A Minibinder Against a Roadblock/LC7 Domain Protein

The target, a Roadblock/LC7 domain-containing protein from an Anaerolineae bacterium: MTTKKRSERLADALVELLRESSDIDGAAIVGVDGLVYSANVPQKALDEEMVGATSAAILGLSKRSVGQLKRGDFKQALIQGDDGNIIVTSLNEETLLIGLTPNDVNLGMAFAETRNMIATLTAIL

The starting binder, a helical protein of 89 residues: SPAERDDAAFAEIKAGLGALDQRLRQEKVSRAGTLATLRSLLARVERLEHASNPVAKDLLRGALALSVARVEGMTEEQYRRVYNRYYGP

Co-folded model of the target and the binder:
Amino acid sequence: MTTKKRSERLADALVELLRESSDIDGAAIVGVDGLVYSANVPQKALDEEMVGATSAAILGLSKRSVGQLKRGDFKQALIQGDDGNIIVTSLNEETLLIGLTPNDVNLGMAFAETRNMIATLTAIL
Amino acid sequence: SPAERDDAAFAEIKAGLGALDQRLRQEKVSRAGTLATLRSLLARVERLEHASNPVAKDLLRGALALSVARVEGMTEEQYRRVYNRYYGP
Repeated sequence: MTTKKRSERLADALVELLRESSDIDGAAIVGVDGLVYSANVPQKALDEEMVGATSAAILGLSKRSVGQLKRGDFKQALIQGDDGNIIVTSLNEETLLIGLTPNDVNLGMAFAETRNMIATLTAIL
Repeated sequence: SPAERDDAAFAEIKAGLGALDQRLRQEKVSRAGTLATLRSLLARVERLEHASNPVAKDLLRGALALSVARVEGMTEEQYRRVYNRYYGP
């Protein structure tokens, strides 16, 4: 009952997110340095190490940008590509939630789904 | 060819990072052990001169460099909280 490791609880949470969401088709919890705590990125999407490394780069620029423009601490970023979207969400000072979507999704729903995961994930972390 | 050799090495470096992540999920890994692994991976990626995808190489190098700097700056307690996440309460 109390024997589930944190990594297993994180993995279970990502399984549930992908199962419940029609908009998010890949997700990862990564450290701010790009190390991957947990990932559920289907084989045809991407390798986890590059999701982590890319996310750390996005965070670095985004943190500096909001700081330089006096917008406070980084909270969330949306990067839109021709074939899908990346949503980077701060969970705490050490970790991020990465959401991947295909094209033609309801971005409002995708944002809401990632925001709804913050409380669940921070309770585990 | 040099590109093919570097691309194989890059794949091995990515696999090495994935293996470290897996170990951190399954067992306690000392700060010194984690740091030694990260430093080795960083040194290896920095030696690649002919990688077919230099953007991917630079992204991985940057993340590895950041990880090394972060672990180097941690106390043992900070490390235990952040990196030994799989044995926490």

The site on the target centred on a loop running from Val32 to Val36, which led into a strand bearing Tyr37. Around it lay Arg6 and Ser7, an acidic stretch from Asp47 to Glu49 followed by Met50, and an acidic loop containing Glu93 and Glu94. The binder faced this surface with its first, third and fourth helices.

Every structure and binding effect described here was predicted by computation, not measured. Each trial mutated the working design, meaning the best binder so far, and was judged against it. All mutations were in the binder.

1. Glutamine in place of Asp21 made the modelled interaction much stronger. In the first helix, both side chains rested against the target's Leu35 and Val36 and hydrogen-bonded to the Val36 backbone, but glutamine added a hydrogen bond to the target's Glu48. The gain probably came from exchanging a negative charge near an acidic patch for a longer, neutral hydrogen-bond donor. The mutation was kept.

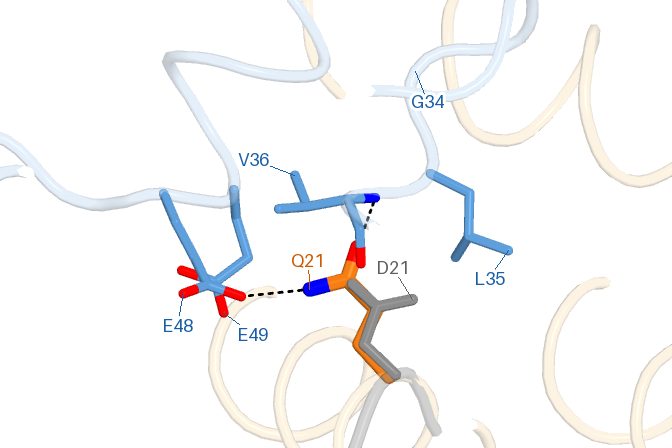
Glutamine in place of Asp21, with the old side chain gray, the new one orange, and target residues including Leu35, Val36 and Glu48 blue. In every panel, a dashed line is a polar contact in that particular model; the discussion ignores those that don't recur across predictions.

2. With glutamate in place of Gln78 and valine in place of Pro89, the design ranked better. Position 78, in the fourth helix, had no lasting contact with the target in either form, and the terminal valine lay against the target's Thr3 as proline had. The contacts did not explain the gain or show which mutation supplied it. Both were carried forward.

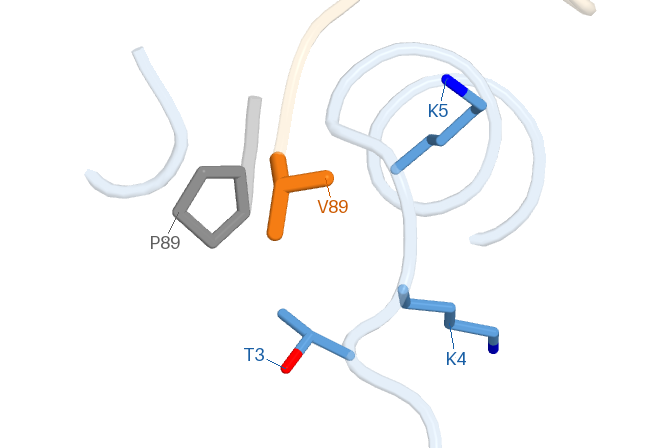
Valine in place of Pro89, beside the target's Thr3, Lys4 and Lys5.

3. Tyrosine in place of Ala56, together with glycine in place of Arg85, ranked far worse. From the third helix, the tyrosine made hydrogen bonds to the target's Asp47 and Met50 backbone, but the binder's Lys14 and Leu59 lost their hold on Met50. Glycine gave up a salt bridge to the target's Glu94 and may have loosened the fourth helix. Either mutation could have been responsible, and neither was kept.

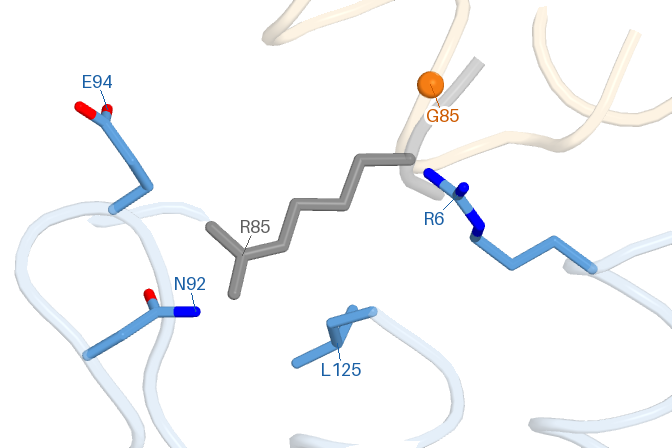
Glycine in place of Arg85, with the target's Arg6, Asn92, Glu94 and Leu125.

4. Isoleucine in place of Arg25 and tyrosine in place of Leu66 left the design much less likely to bind, by the model. Arg25, in the first helix, had formed a salt bridge with the target's Glu48 and hydrogen bonds to its backbone at Val36 and Tyr37. Isoleucine offered only packing. Tyrosine met the target's Asp33 as leucine had, so suspicion fell on the lost arginine, although the pair could not settle this. Both were dropped.

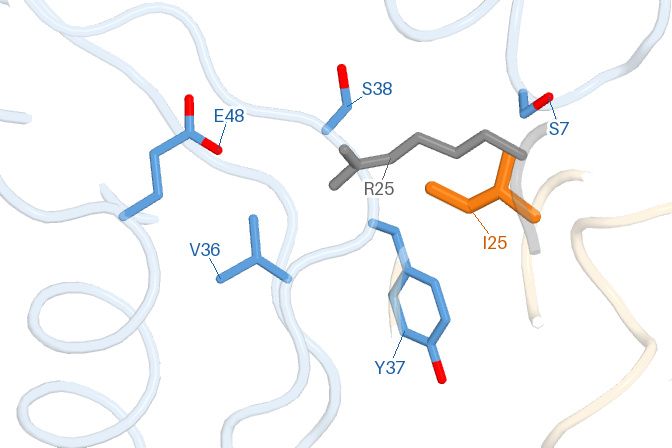
Isoleucine in place of Arg25, near the target's Ser7, Val36, Tyr37 and Glu48.

5. Tryptophan in place of Gly88 weakened the modelled interaction. This glycine in the binder's tail had shared a backbone hydrogen bond with the target's Arg6, whereas tryptophan found no stable partner. The salt bridge from the binder's Arg85 to the target's Glu94 also disappeared. Glycine, which was retained, probably let the tail adopt a shape that a bulky residue resisted.

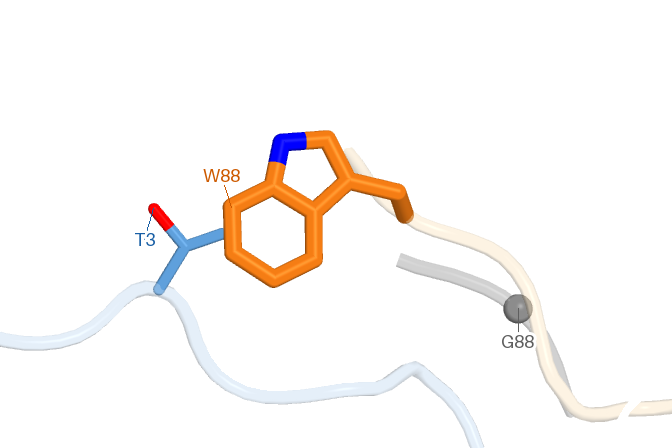
Tryptophan in place of Gly88, with the target's Thr3 and the old binder laid onto the new pose.

6. With methionine in place of Arg25, the design ranked far worse. Methionine lay against the target's Ser7 and Tyr37 but reproduced neither the salt bridge to Glu48 nor the hydrogen bonds to the target's backbone. The binder's Gln21 lost its bond to Glu48 as well. This single mutation suggested that length and flexibility could not substitute for arginine's charged, hydrogen-bonding tip. Arginine stayed.

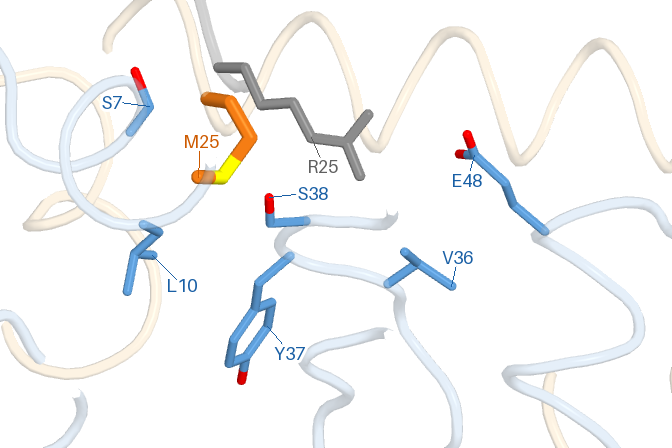
Methionine in place of Arg25, among the target's Ser7, Leu10, Val36, Tyr37 and Glu48.

7. Glutamate in place of Arg25, combined with arginine in place of Leu59, made the modelled interaction much weaker. The binder could no longer be placed reliably on the target, so no new contacts could be read. Plausibly, glutamate repelled the target's Glu48, while arginine put a charge where a third-helix leucine had covered the target's Met50. The pair was discarded.

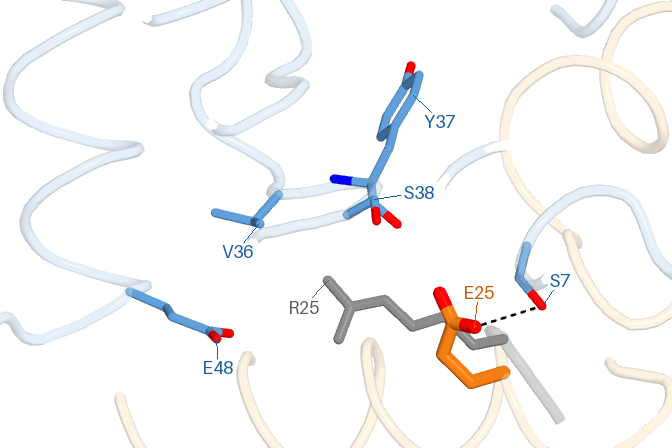
Glutamate in place of Arg25, with the target's Ser7, Val36, Tyr37 and Glu48.

8. Methionine in place of Tyr86 ranked worse. From the fourth helix, it still nestled against the target's Tyr37, Thr95 and Leu125, but hydrogen bonds to the target's Asn92, Glu94 and Ser7 backbone were gone. The position appeared to reward a rigid ring with a polar tip over hydrophobic bulk alone, and the working design kept its tyrosine.

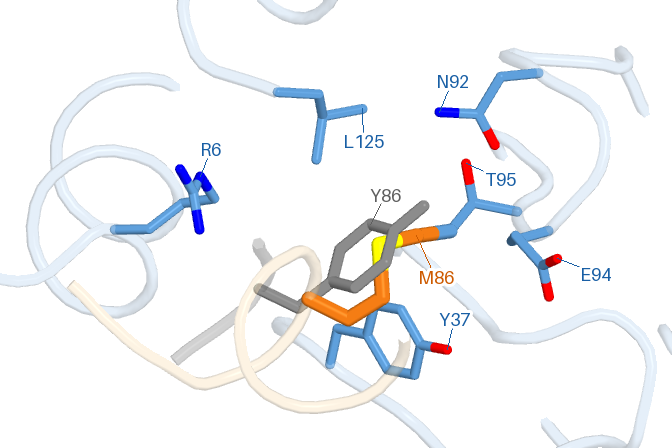
Methionine in place of Tyr86, with the target's Tyr37, Asn92, Glu94, Thr95 and Leu125.

9. Isoleucine in place of Val45 and phenylalanine in place of Val71 made binding more likely, by the model. Neither valine had engaged the target consistently, nor did the new isoleucine in the second helix. Phenylalanine, however, reached from the third helix to the target's Leu35, and the binder's neighbouring Arg70 gained a salt bridge to the target's Glu94. Covering a hydrophobic side chain was a plausible source of the gain, though Ile45 may have helped within the fold. Both entered the working design.

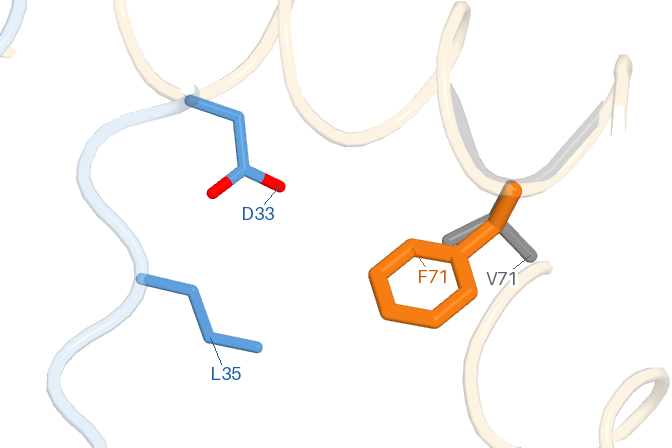
Phenylalanine in place of Val71, beside the target's Asp33 and Leu35.

10. With valine in place of Thr37, the modelled interaction became weaker. This second-helix position made no sustained contact with the target before or after, yet the binder shifted. Its Tyr79 met the target's Val32 and Asp33, while its Arg70 and Arg81 lost salt bridges to the target's Glu94. The effect seemed indirect, with no local contact to explain it, and the mutation was set aside.

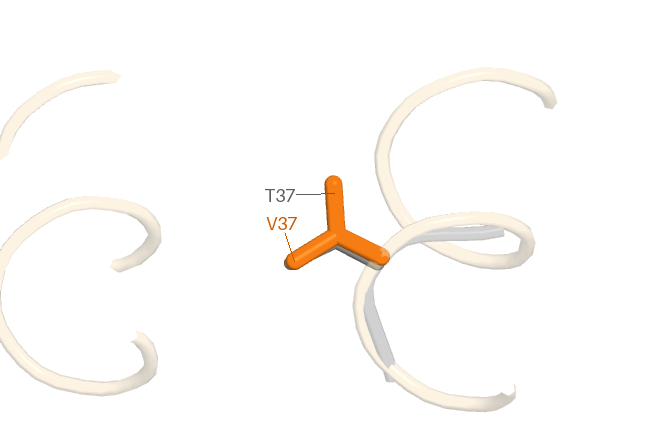
Valine in place of Thr37, with no target residue close enough to be drawn.

11. A design with arginine in place of Leu17 and tyrosine in place of Arg85 ranked worse. The new arginine, in the first helix, formed a salt bridge with the target's Glu49, but the binder's Gln21 lost its bond to the target's Glu48. Tyrosine traded salt bridges with the target's Glu93 and Glu94 for hydrogen bonds to Arg6 and the Leu125 backbone. The new contacts apparently failed to repay those displaced, and neither mutation was adopted.

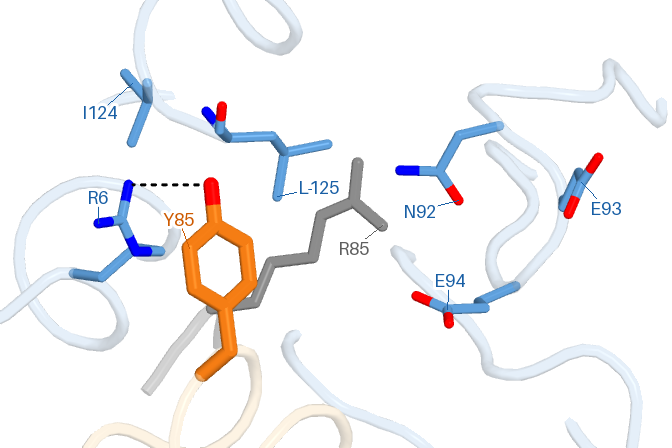
Tyrosine in place of Arg85, near the target's Arg6, Glu93, Glu94 and Leu125.

12. Tyrosine in place of Lys14 and glutamine in place of Asn84 made binding far less likely, by the model. No dependable arrangement of the complex emerged. In the first helix, Lys14 had paired with the target's Asp47 and lain along Glu49 and Met50; in the fourth, Asn84 had bonded through its backbone to the target's Arg6. Losing the lysine's charge seemed the likelier cause, but was not tested alone. Both were rejected.

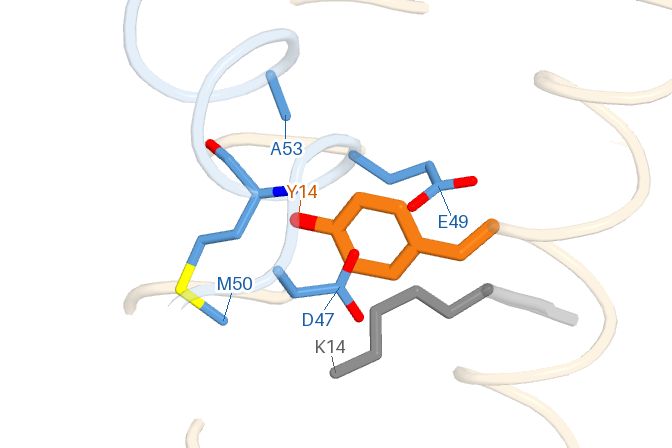
Tyrosine in place of Lys14, with the target's Asp47, Glu49, Met50 and Ala53.

13. Phenylalanine in place of both Leu17 and Leu60 ranked far worse. The ring at 17 added contact with the target's Leu35. The ring at 60, in the third helix, pressed on the target's Glu49 and Met50, where leucine had only grazed Met50 and Ala53. The binder shifted, and its Lys14 lost packing against the target's Asp47 and Glu49, suggesting that one or both rings crowded the interface. The leucines remained.

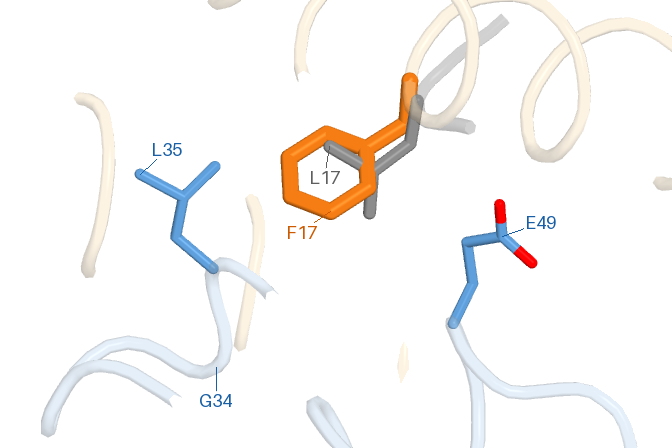
Phenylalanine in place of Leu17, beside the target's Gly34, Leu35 and Glu49.

14. Tryptophan in place of Gln26, with arginine in place of Tyr87, weakened the modelled interaction. Tryptophan spread from the first helix over the target's Lys5, Ser7 and Glu8, but arginine did not replace tyrosine's contact with the target's Tyr37. The binder's Arg81 and Arg85 also parted from the target's Glu94. Losses along the fourth helix may have outweighed the new packing, and the pair was dropped.

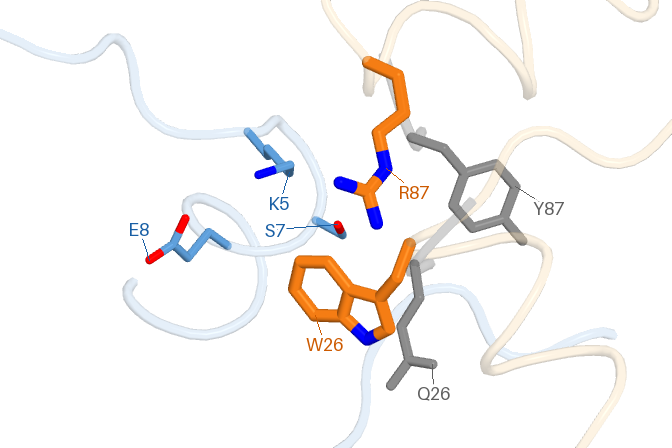
Arginine in place of Tyr87 and tryptophan in place of Gln26, with the target's Lys5, Ser7 and Glu8 and the old binder laid onto the new pose.

15. With tyrosine in place of Leu60, the modelled interaction became much weaker. Tyrosine engaged the target more than leucine had, leaning on Glu49 and Met50 and hydrogen-bonding to Asp47 and the Met50 backbone. The binder's Lys14, however, lost its packing against those same residues. The ring probably intruded on space that the lysine used better, and it was not kept.

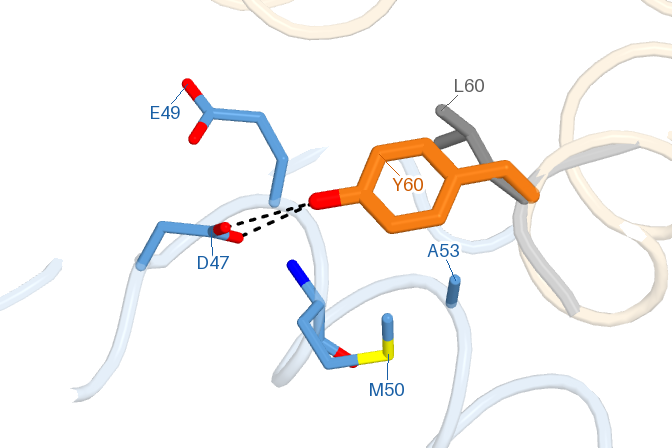
Tyrosine in place of Leu60, with the target's Asp47, Glu49, Met50 and Ala53.

16. Alanine in place of Leu60 ranked far worse. Like leucine, it only brushed the target's Met50 and Ala53, yet the binder's Lys14 and Gln21 lost contacts with the target's acidic stretch. Since both larger and smaller residues fared poorly, leucine may have been sized to support the binder's helices without crowding its neighbours. It stayed in the working design.

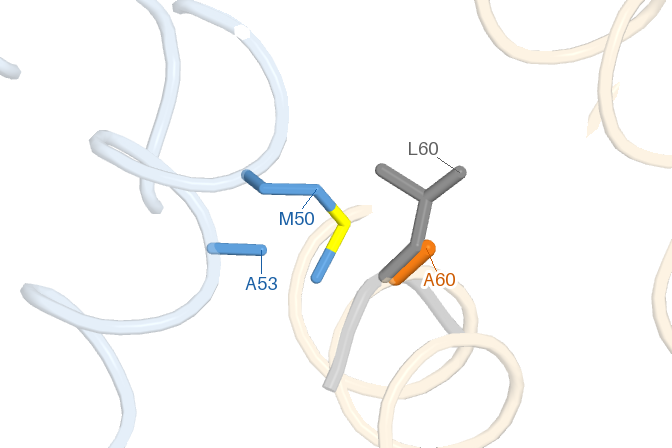
Alanine in place of Leu60, near the target's Met50 and Ala53.

17. Histidine in place of Tyr87 left the design less likely to bind, by the model. Histidine lay against the target's Lys5 instead of its Tyr37. The binder's Arg70 also lost a hydrogen bond to that tyrosine, and its Tyr86 drew away from the target's Thr95. As with arginine here, a more polar residue seemed unable to maintain the aromatic packing. Tyr87 was retained.

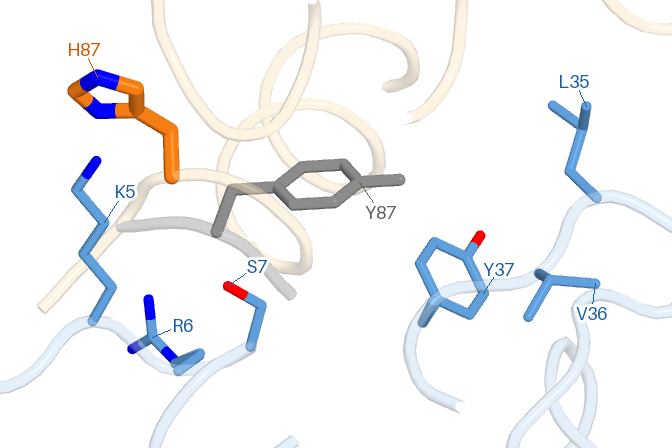
Histidine in place of Tyr87, with the target's Lys5, Ser7, Val36 and Tyr37.

18. Tyrosine in place of Gln21 ranked worse. It preserved packing against the target's Leu35 and Val36, but exchanged the hydrogen bonds to Glu48 and the Val36 backbone for one to the Gly34 backbone. The binder moved, losing salt bridges from its Arg70 and Arg81 to the target's Glu94. Glutamine apparently fitted better than either a bulky ring or the original short acid, and it was kept.

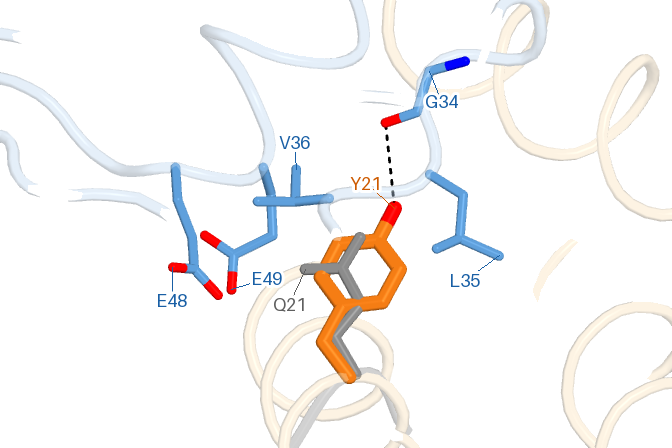
Tyrosine in place of Gln21, among the target's Gly34, Leu35, Val36, Glu48 and Glu49.

The best design was the one reached in trial 9, carrying the new residues Gln21, Ile45, Phe71, Glu78 and Val89. It ranked far better than the starting binder, and its interface was predicted with confidence.

Its sequence: SPAERDDAAFAEIKAGLGALQQRLRQEKVSRAGTLATLRSLLARIERLEHASNPVAKDLLRGALALSVARFEGMTEEEYRRVYNRYYGV

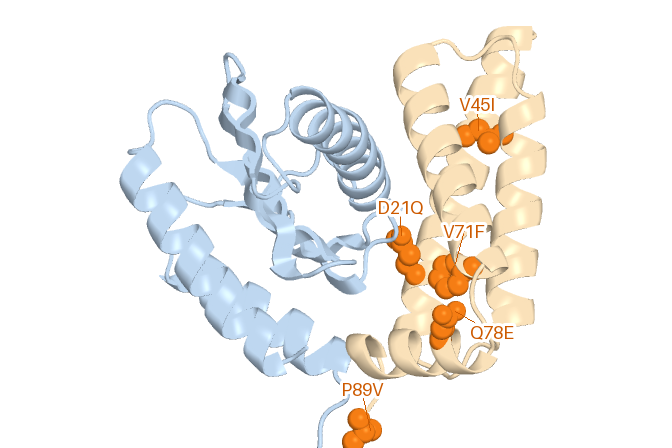
The whole final complex, with the target pale blue, the binder pale orange, and side chains that differ from the start as orange spheres.

The predictions favored a binder that met this target's acidic patches with positive charges and hydrogen-bond donors. The clearest cases were glutamine at 21 and arginine at 25, each linking the target's Glu48 to its backbone around Val36. The binder's Lys14 paired with the target's Asp47, its Arg70 with Asp33 and Glu94, and its Arg81 and Arg85 with the acidic loop, although none of these was mutated alone.

Around those polar contacts, the predictions favored tyrosines at 86 and 87 against the target's Tyr37, and glycine at 88 to follow the target's backbone at Arg6. Phenylalanine at 71 over the target's Leu35 was also favored, though only as part of a pair. Leucine at 60 and threonine at 37 were worth preserving despite little or no direct contact.

By the model, the things to avoid were acidic side chains facing the target's Glu48, hydrophobic substitutes for the binder's Arg25, and large rings at binder positions 21, 60 and 88, which cost established contacts even where they made new ones.